# Lecture Notes: Reading a Helical Interface Through Point Mutations

The target is an integral membrane protein from *Streptococcus*; the sequence used may be only one of its domains. The binder is a 72-residue helical miniprotein. All structures and outcomes here are computer predictions, and no laboratory assay stands behind them.

Target sequence: MSQIDLQKLTKKNQEFIHIATQQFLKDGKTDAEIKAVFEEVLPKILEEQAKGTTARSLYGAPTHWAHSFTVKEQYEKSIQKKMMIQNS

Starting binder: MTIAEEYVKKIEEGKTNREFLERLSDSYDEVKDNGIEVFGLSEEEKEEIFDIFMKMLSDILNGKTNPDKAQQ

Predicted complex (target, then binder):
Amino acid sequence: MSQIDLQKLTKKNQEFIHIATQQFLKDGKTDAEIKAVFEEVLPKILEEQAKGTTARSLYGAPTHWAHSFTVKEQYEKSIQKKMMIQNS
Amino acid sequence: MTIAEEYVKKIEEGKTNREFLERLSDSYDEVKDNGIEVFGLSEEEKEEIFDIFMKMLSDILNGKTNPDKAQQ
């Protein structure tokens, strides 16, 4: 989705998104990086909320879920950096 | 202008988009945890504030300027 519309979310899902955003900001993510994550996951969140399923039940705690994107990114950078040093 | 709109406008004043995002995140917690007990906000007023927060977060992520900065 090319445009984020968080007002479509239920109150519980807005709370999930708020907490996730706090974690993204704490992790130093840029606005563009945060948008990219939400573009990826909001279609699923919207689909499931229409069925009565919360984002929290889909993904677990919003802080842990949000931080996982940074953990994955740091791990990938760490492997890439190791490979460059070993091959130099 | 409603109490909710006035509150959000005060948070927004004089900030870059990044500063506003950080302050908005903190202000959500303040309203949620303290809004009724400290500020005397009704549940309807809190819901309106949360709606405005989500709209402004959406606008920032979509690359729209803060209204105070739209006059460039």
């Amino acid at each position: 989705m090319s445009q984020i519309d968080l007002q479509k979310l239920t109150k519980k899902n807005q709370e999930f998104i708020h907490i996730a955003t706090q974690q993204f900001l704490k992790d130093g993510k840029t606005d563009a990086e945060i948008k990219a994550v939400f573009e990826e996951v909001l279609p699923k969140i919207l689909e499931e909320q229409a069925k009565g399923t919360t984002a929290r039940s889909l993904y677990g705690a919003p802080t842990h879920w949000a931080h996982s994107f940074t953990v994955k990114e740091q791990y990938e950078k760490s492997i890439q950096k190791k490979m460059m040093i070993q091959n130099s | 202008m409603t109490i909710a709109e006035e509150y959000v406008k005060k948070i927004e004043e004089g900030k870059t988009n990044r500063e506003f995002l950080e302050r908005l995140s903190d202000s959500y917690d303040e309203v949620k945890d303290n809004g009724i007990e400290v500020f005397g906000l009704s549940e309807e007023e809190k819901e309106e504030i949360f709606d405005i927060f989500m709209k402004m977060l959406s606008d920032i992520l979509n690359g729209k300027t803060n209204p105070d900065k739209a006059q460039q």

The target site is mostly helical, with a short loop (Gln3 to Asp5) at one edge. It mixes greasy side chains (Leu6, Leu25, Ile34, Phe38) with polar and charged ones (Gln7, Glu15, His18, Gln22, Asp31, Lys35). In the starting model, binder helices 2 and 3 covered it. Helix 2 lay along His18, Gln22, Leu25 and Asp31. Helix 3 ran from Gln7 past Leu6 to the loop, with binder Leu61 reaching Ile34 and Phe38. This design was the first baseline.

## 1. L57I

The first variant carried L57I, in helix 3. Predicted binding was far weaker, and the baseline stayed. Binder Leu57 had sat against target Leu6 and Thr21. The model gave no trustworthy placement for the isoleucine. Because both side chains are greasy and similar in size, the likely problem was shape rather than polarity.

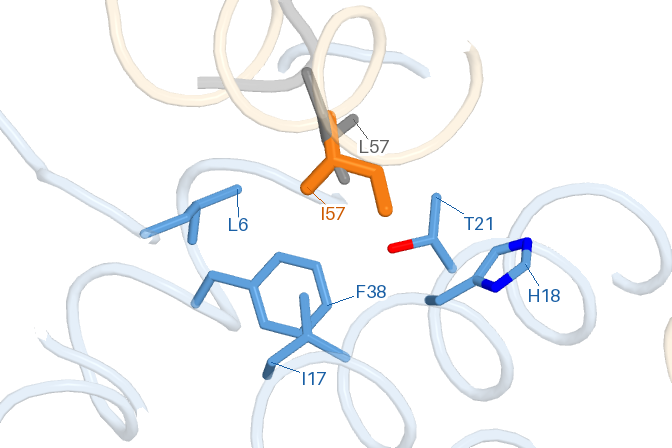
Close-up of L57I, with the old side chain in gray, the new one in orange and target residues, including Leu6 and Thr21, in blue. Dashes in these pictures mark polar contacts in a single prediction; some don't hold up in repeat predictions, and the text doesn't count them.

## 2. Y28L/D51T/N62K

This variant changed helix 2 at Y28L and helix 3 at D51T and N62K. It was expected to reduce affinity, so the baseline was kept. Tyr28 had rested on target His18, the backbone of Asp51 had hydrogen-bonded to Gln7, and the Asn62 side chain had bonded to the backbone of Ile4. The new complex was not predicted confidently, and the three effects cannot be separated. One plausible factor was the loss of an aromatic ring beside His18.

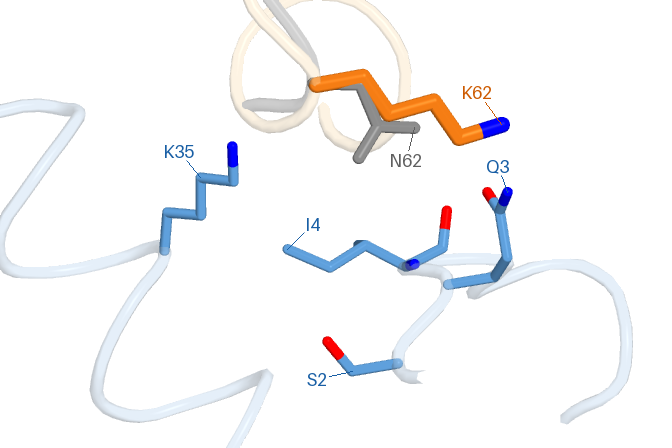
Close-up of N62K, with target Gln3, Ile4 and Lys35 among the residues drawn.

## 3. R18E/L21F/F50M

Two mutations fell in helix 2, R18E and L21F, and one in helix 3, F50M. Predicted binding was weaker than the baseline's, which remained in place. Arg18 had formed a salt bridge with target Asp31 and, like Leu21, had packed against Leu25; Phe50 had only grazed Lys11. No reliable new contacts could be read. Glutamate near Asp31 would place like charges together, which may have contributed, though the blame cannot be assigned.

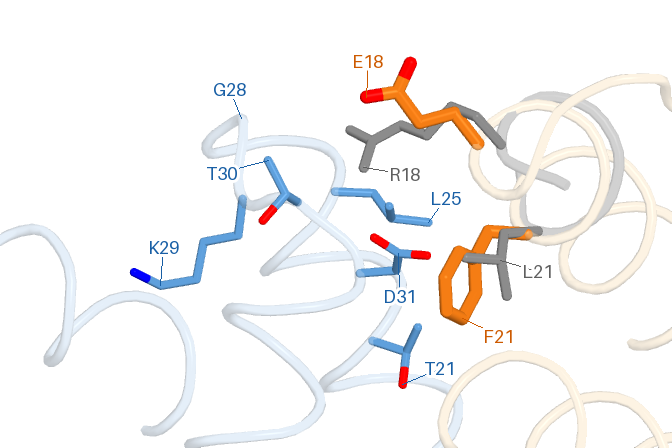
Close-up of R18E and L21F, with target Leu25, Lys29 and Asp31 among the residues drawn.

## 4. L57I/S58Y/N62V

All three mutations, L57I, S58Y and N62V, lay in helix 3. The variant was expected to reduce affinity severely, and none of it was carried forward. The baseline's Ser58 side chain had hydrogen-bonded to the backbone of target Leu6, while Asn62 had done the same with Ile4. The prediction was too uncertain to show what replaced them. L57I had already scored badly alone, so this result says little about the other two, although valine's side chain cannot form hydrogen bonds as asparagine's can.

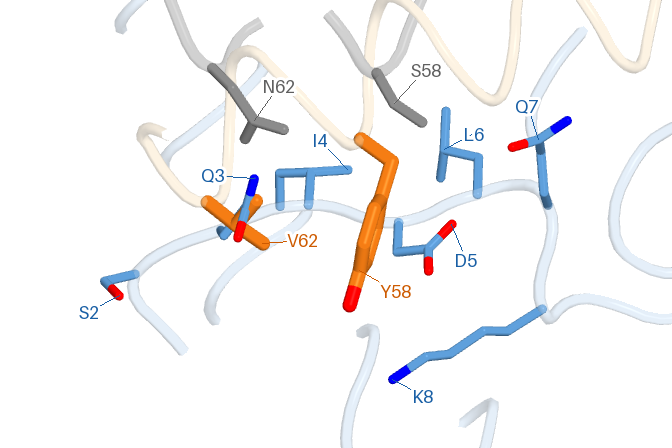
Close-up of S58Y and N62V, with the variant laid onto the earlier design's pose and target Ile4, Leu6 and Gln7 among the residues drawn.

## 5. S58K

Here S58K was tested alone. Predicted binding fell far below the baseline, which was retained. Ser58 had been a small residue touching target Ile4 and bonding to the backbone of Leu6. The model was not confident where the lysine went. A long, charged side chain probably suited this close contact poorly.

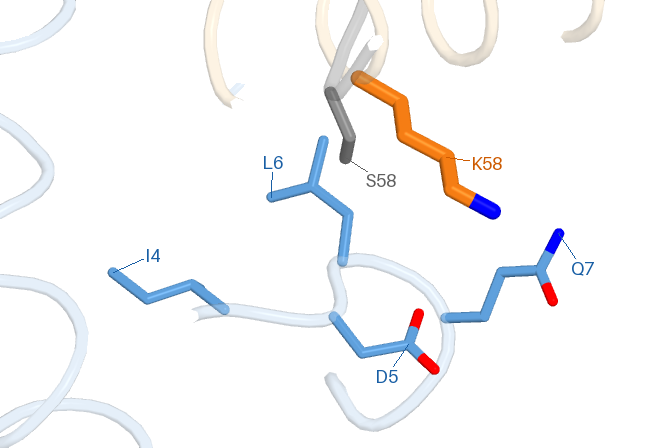
Close-up of S58K, with target Ile4, Asp5, Leu6 and Gln7 drawn.

## 6. L21R

This variant made one change in helix 2, L21R. It was predicted to bind more weakly, leaving the baseline unchanged. Leu21 had packed against target Leu25, one greasy side chain against another. Arginine's position remained unresolved, but placing a charge beside Leu25 was probably unfavorable.

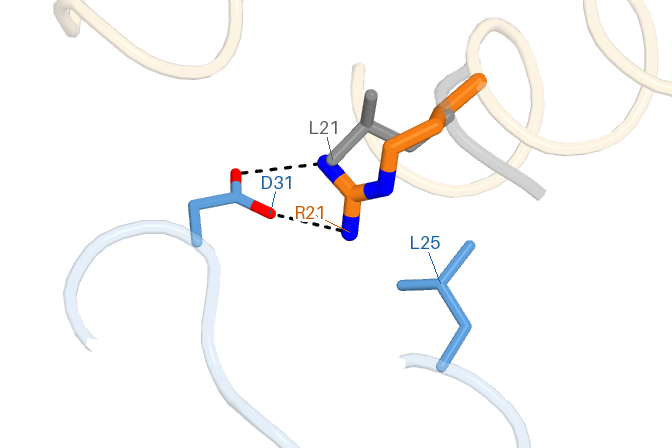
Close-up of L21R, with target Leu25 and Asp31 drawn.

## 7. S25L/I60F/P67R

The mutations were S25L in helix 2, I60F in helix 3 and P67R in a loop. Predicted binding was far stronger, and all three mutations entered the new baseline. Ser25 had hydrogen-bonded to target Gln22; Leu25 of the binder instead packed across His18, Thr21, Gln22 and the target's own Leu25. Residue 60 went from grazing Asp31 to packing on it, while residue 67 had no steady contact before or after. Added greasy surface at position 25 may have helped, but the three mutations were never tested apart.

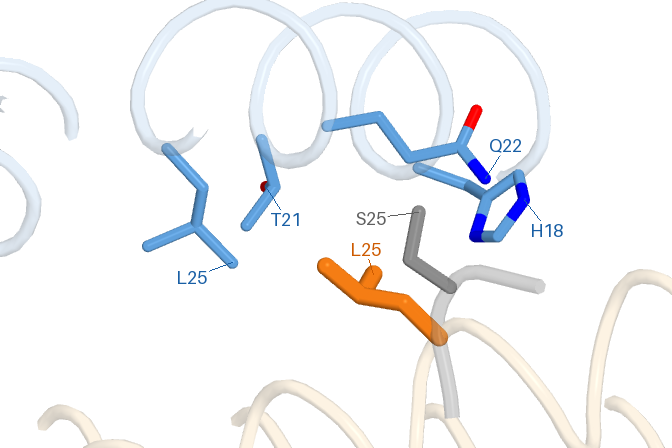
Close-up of S25L, with target His18, Thr21, Gln22 and Leu25 drawn.

## 8. R18K

The next variant was R18K, in helix 2. Its predicted affinity was better than the baseline's, so Lys18 was carried forward. By this stage Arg18 had no lasting contact with the target, and lysine only brushed Leu25. The positive charge was preserved, and the contacts do not account for the gain.

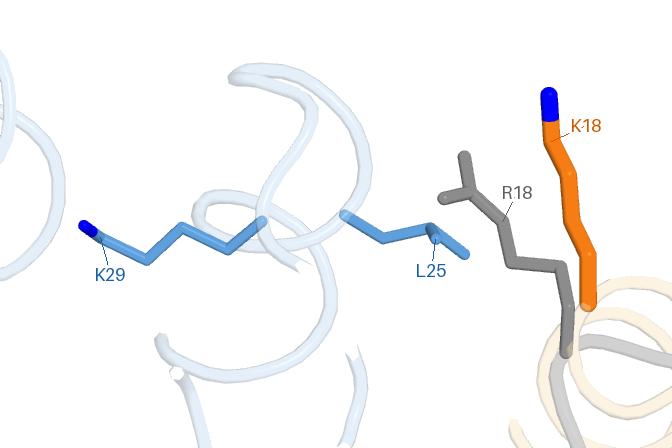
Close-up of R18K, with target Leu25 and Lys29 drawn.

## 9. F50L

In helix 3, F50L was tried alone. Predicted affinity was essentially unchanged, and the baseline stayed. Phe50 had merely grazed target Gln14, and Leu50 made no steady contact. Nearby, binder Asp51 gave up its salt bridge with Lys11 while Glu47 gained one. With so little contact at stake, a neutral result was unsurprising.

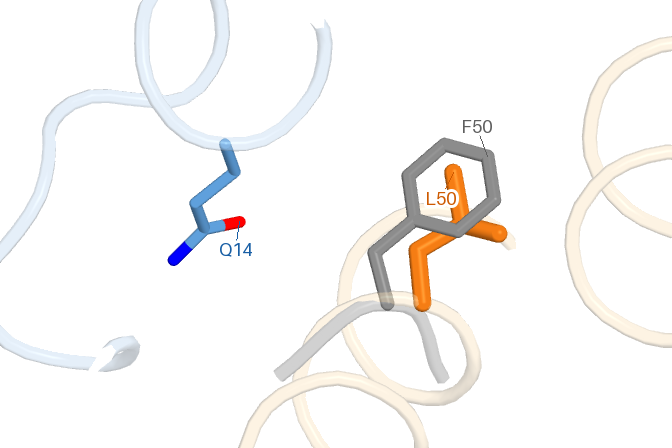
Close-up of F50L, with target Gln14 drawn.

## 10. E12L

This variant altered helix 1, away from the target, with E12L. Even so, predicted binding was far weaker, and the baseline was kept. Neither side chain touched the target. Glu47 lost its packing on target Lys11, and Asp51 lost a hydrogen bond to Gln14, but why a distant mutation should do this is not clear from the contacts.

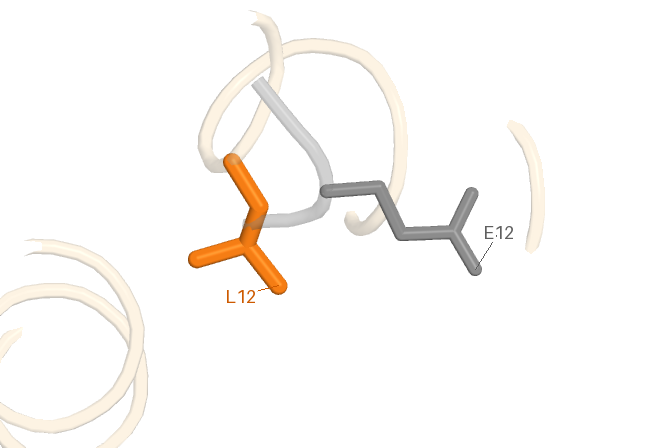
Close-up of E12L, where no target residue is close enough to be drawn.

## 11. L21F/L57M/F60Y

L21F in helix 2 was joined by L57M and F60Y in helix 3. Together they were expected to reduce affinity greatly, and the baseline held. Yet Phe21 packed on both Thr21 and Leu25 of the target, Met57 still met Leu6, and Tyr60 added a hydrogen bond to Asp31. The one recorded loss was Asp51's bond to Gln14. These contacts do not explain so large a drop, nor do they show which mutation caused it.

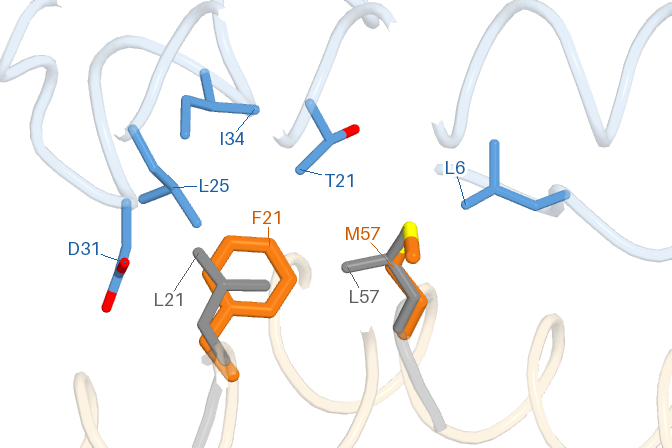
Close-up of L21F and L57M, with target Leu6, Thr21, Leu25 and Asp31 among the residues drawn.

## 12. Y28W

Y28W was tested alone in helix 2. The variant was predicted to bind far more weakly and was not adopted. Both tyrosine and tryptophan packed on target His18, so the listed contact did not change. Tryptophan's greater bulk may have fitted less well, but that is only an inference.

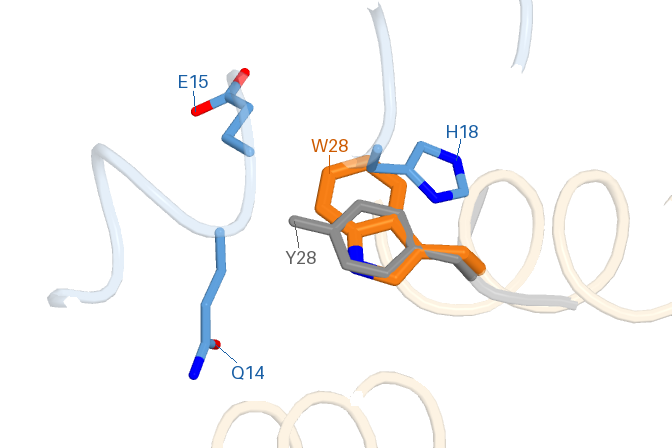
Close-up of Y28W, with target Gln14, Glu15 and His18 drawn.

## 13. N17S/K55L/K64V

This variant combined N17S in helix 2, K55L in helix 3 and K64V in a loop. A large loss of predicted affinity followed, and the baseline remained. Ser17 gained a hydrogen bond to target Asp31, and Val64 packed around Asp31, Ala32 and Lys35. In exchange, Leu61 lost its packing on Asp31 and Ile34. That loss of greasy contact may have outweighed the gains, though no single mutation can be blamed.

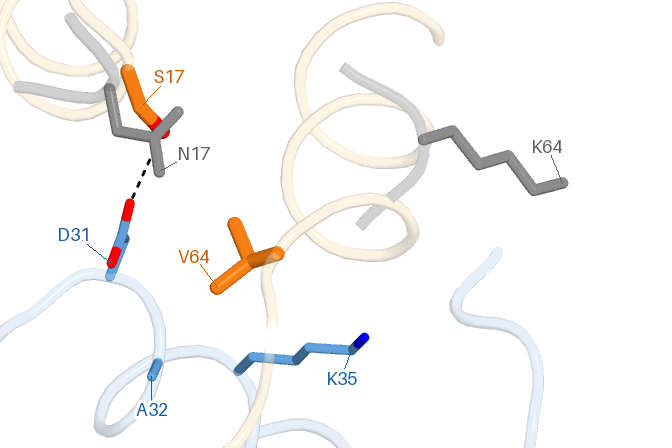
Close-up of N17S and K64V, with the old binder laid onto the new pose and target Asp31, Ala32 and Lys35 drawn.

## 14. K55L

K55L was then examined by itself. It was expected to reduce affinity greatly, so Lys55 stayed in the baseline. Both side chains packed on target Gln7, but Leu61 lost its contact with Asp31. Replacing a charged side chain with a greasy one beside polar Gln7 was probably a poor exchange.

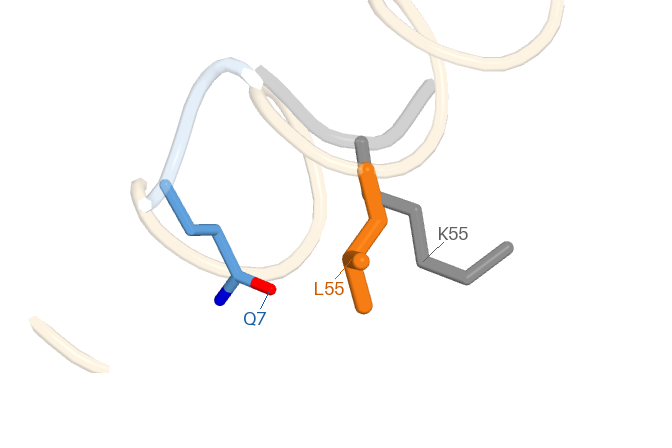
Close-up of K55L, with target Gln7 drawn.

## 15. N62L

The single mutation N62L came next, in helix 3. Predicted binding was far weaker, and the baseline did not change. Asn62 had hydrogen-bonded to target Gln3 and to the backbone of Ile4; leucine kept only packing on Ile4. Leu61 also lost contact with Asp31 and Ile34. Leucine's inability to replace the side-chain hydrogen bonds is a likely reason.

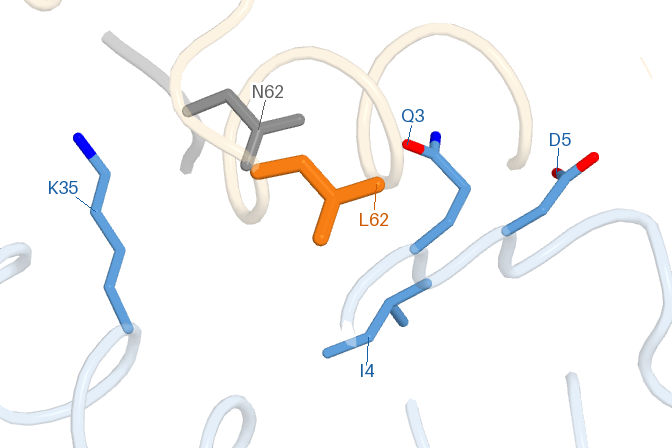
Close-up of N62L, with target Gln3, Ile4, Asp5 and Lys35 drawn.

## 16. N17S

Finally, N17S was tried without companions. Predicted binding was weaker, and Asn17 was retained. Asparagine had just reached target Asp31, whereas the shorter serine made no steady contact. The lost reach may have mattered, but the original contact was slight.

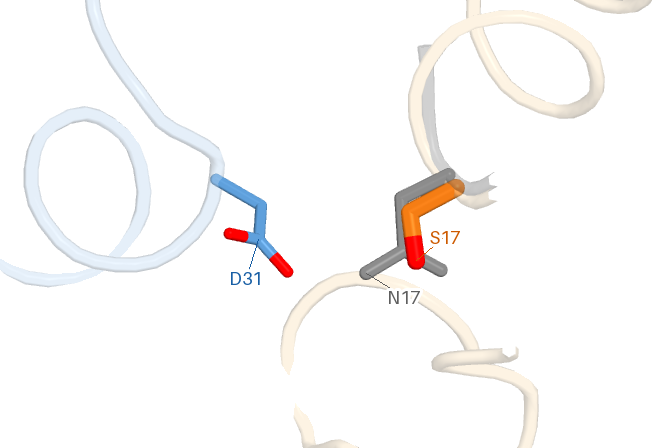
Close-up of N17S, with target Asp31 drawn.

## The resulting design

The best design was the baseline set by R18K. It differed from the starting binder by R18K, S25L, I60F and P67R, and its predicted binding was far stronger.

Final binder: MTIAEEYVKKIEEGKTNKEFLERLLDSYDEVKDNGIEVFGLSEEEKEEIFDIFMKMLSDFLNGKTNRDKAQQ

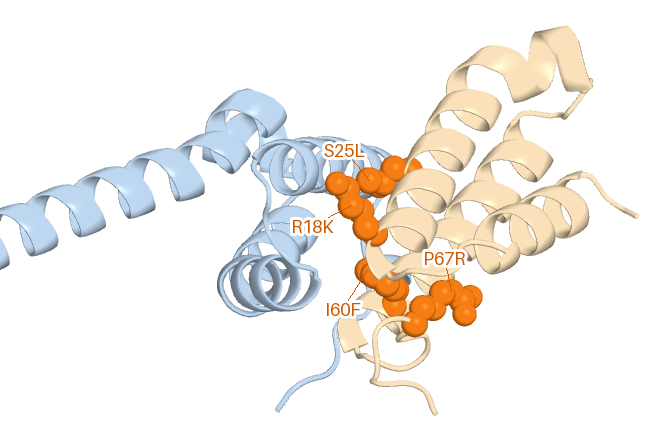
The whole final complex, with the target in pale blue, the binder in pale orange and the side chains that differ from the start shown as orange spheres.

## What this target wants from a binder

The predictions favor a greasy strip on helix 2. Leu21 meets target Leu25, and arginine there was unfavorable. Leucine at binder position 25 spans His18, Thr21 and Gln22, although its benefit was seen only alongside I60F and P67R. Tyr28 is the preferred partner for His18: tryptophan did worse alone, and leucine did worse in combination. At position 18, lysine was favored over arginine for reasons the contacts leave open.

On helix 3, the predictions favor leucine at 57 against Leu6, since even isoleucine was costly. Ser58 and Asn62 should stay small or polar enough to bond with the loop-side backbone at Leu6 and Ile4; lysine at 58 and leucine at 62 were each strongly unfavorable. Lys55 is preferred beside Gln7, and Leu61 supplies greasy contact with Ile34 and Phe38, though it was never mutated itself.

The main things to avoid are charge against Leu25, greasy replacements at 55 and 62, and the assumption that more contacts mean better binding. Position 50 tolerated leucine, while position 12 was sensitive without touching the target at all.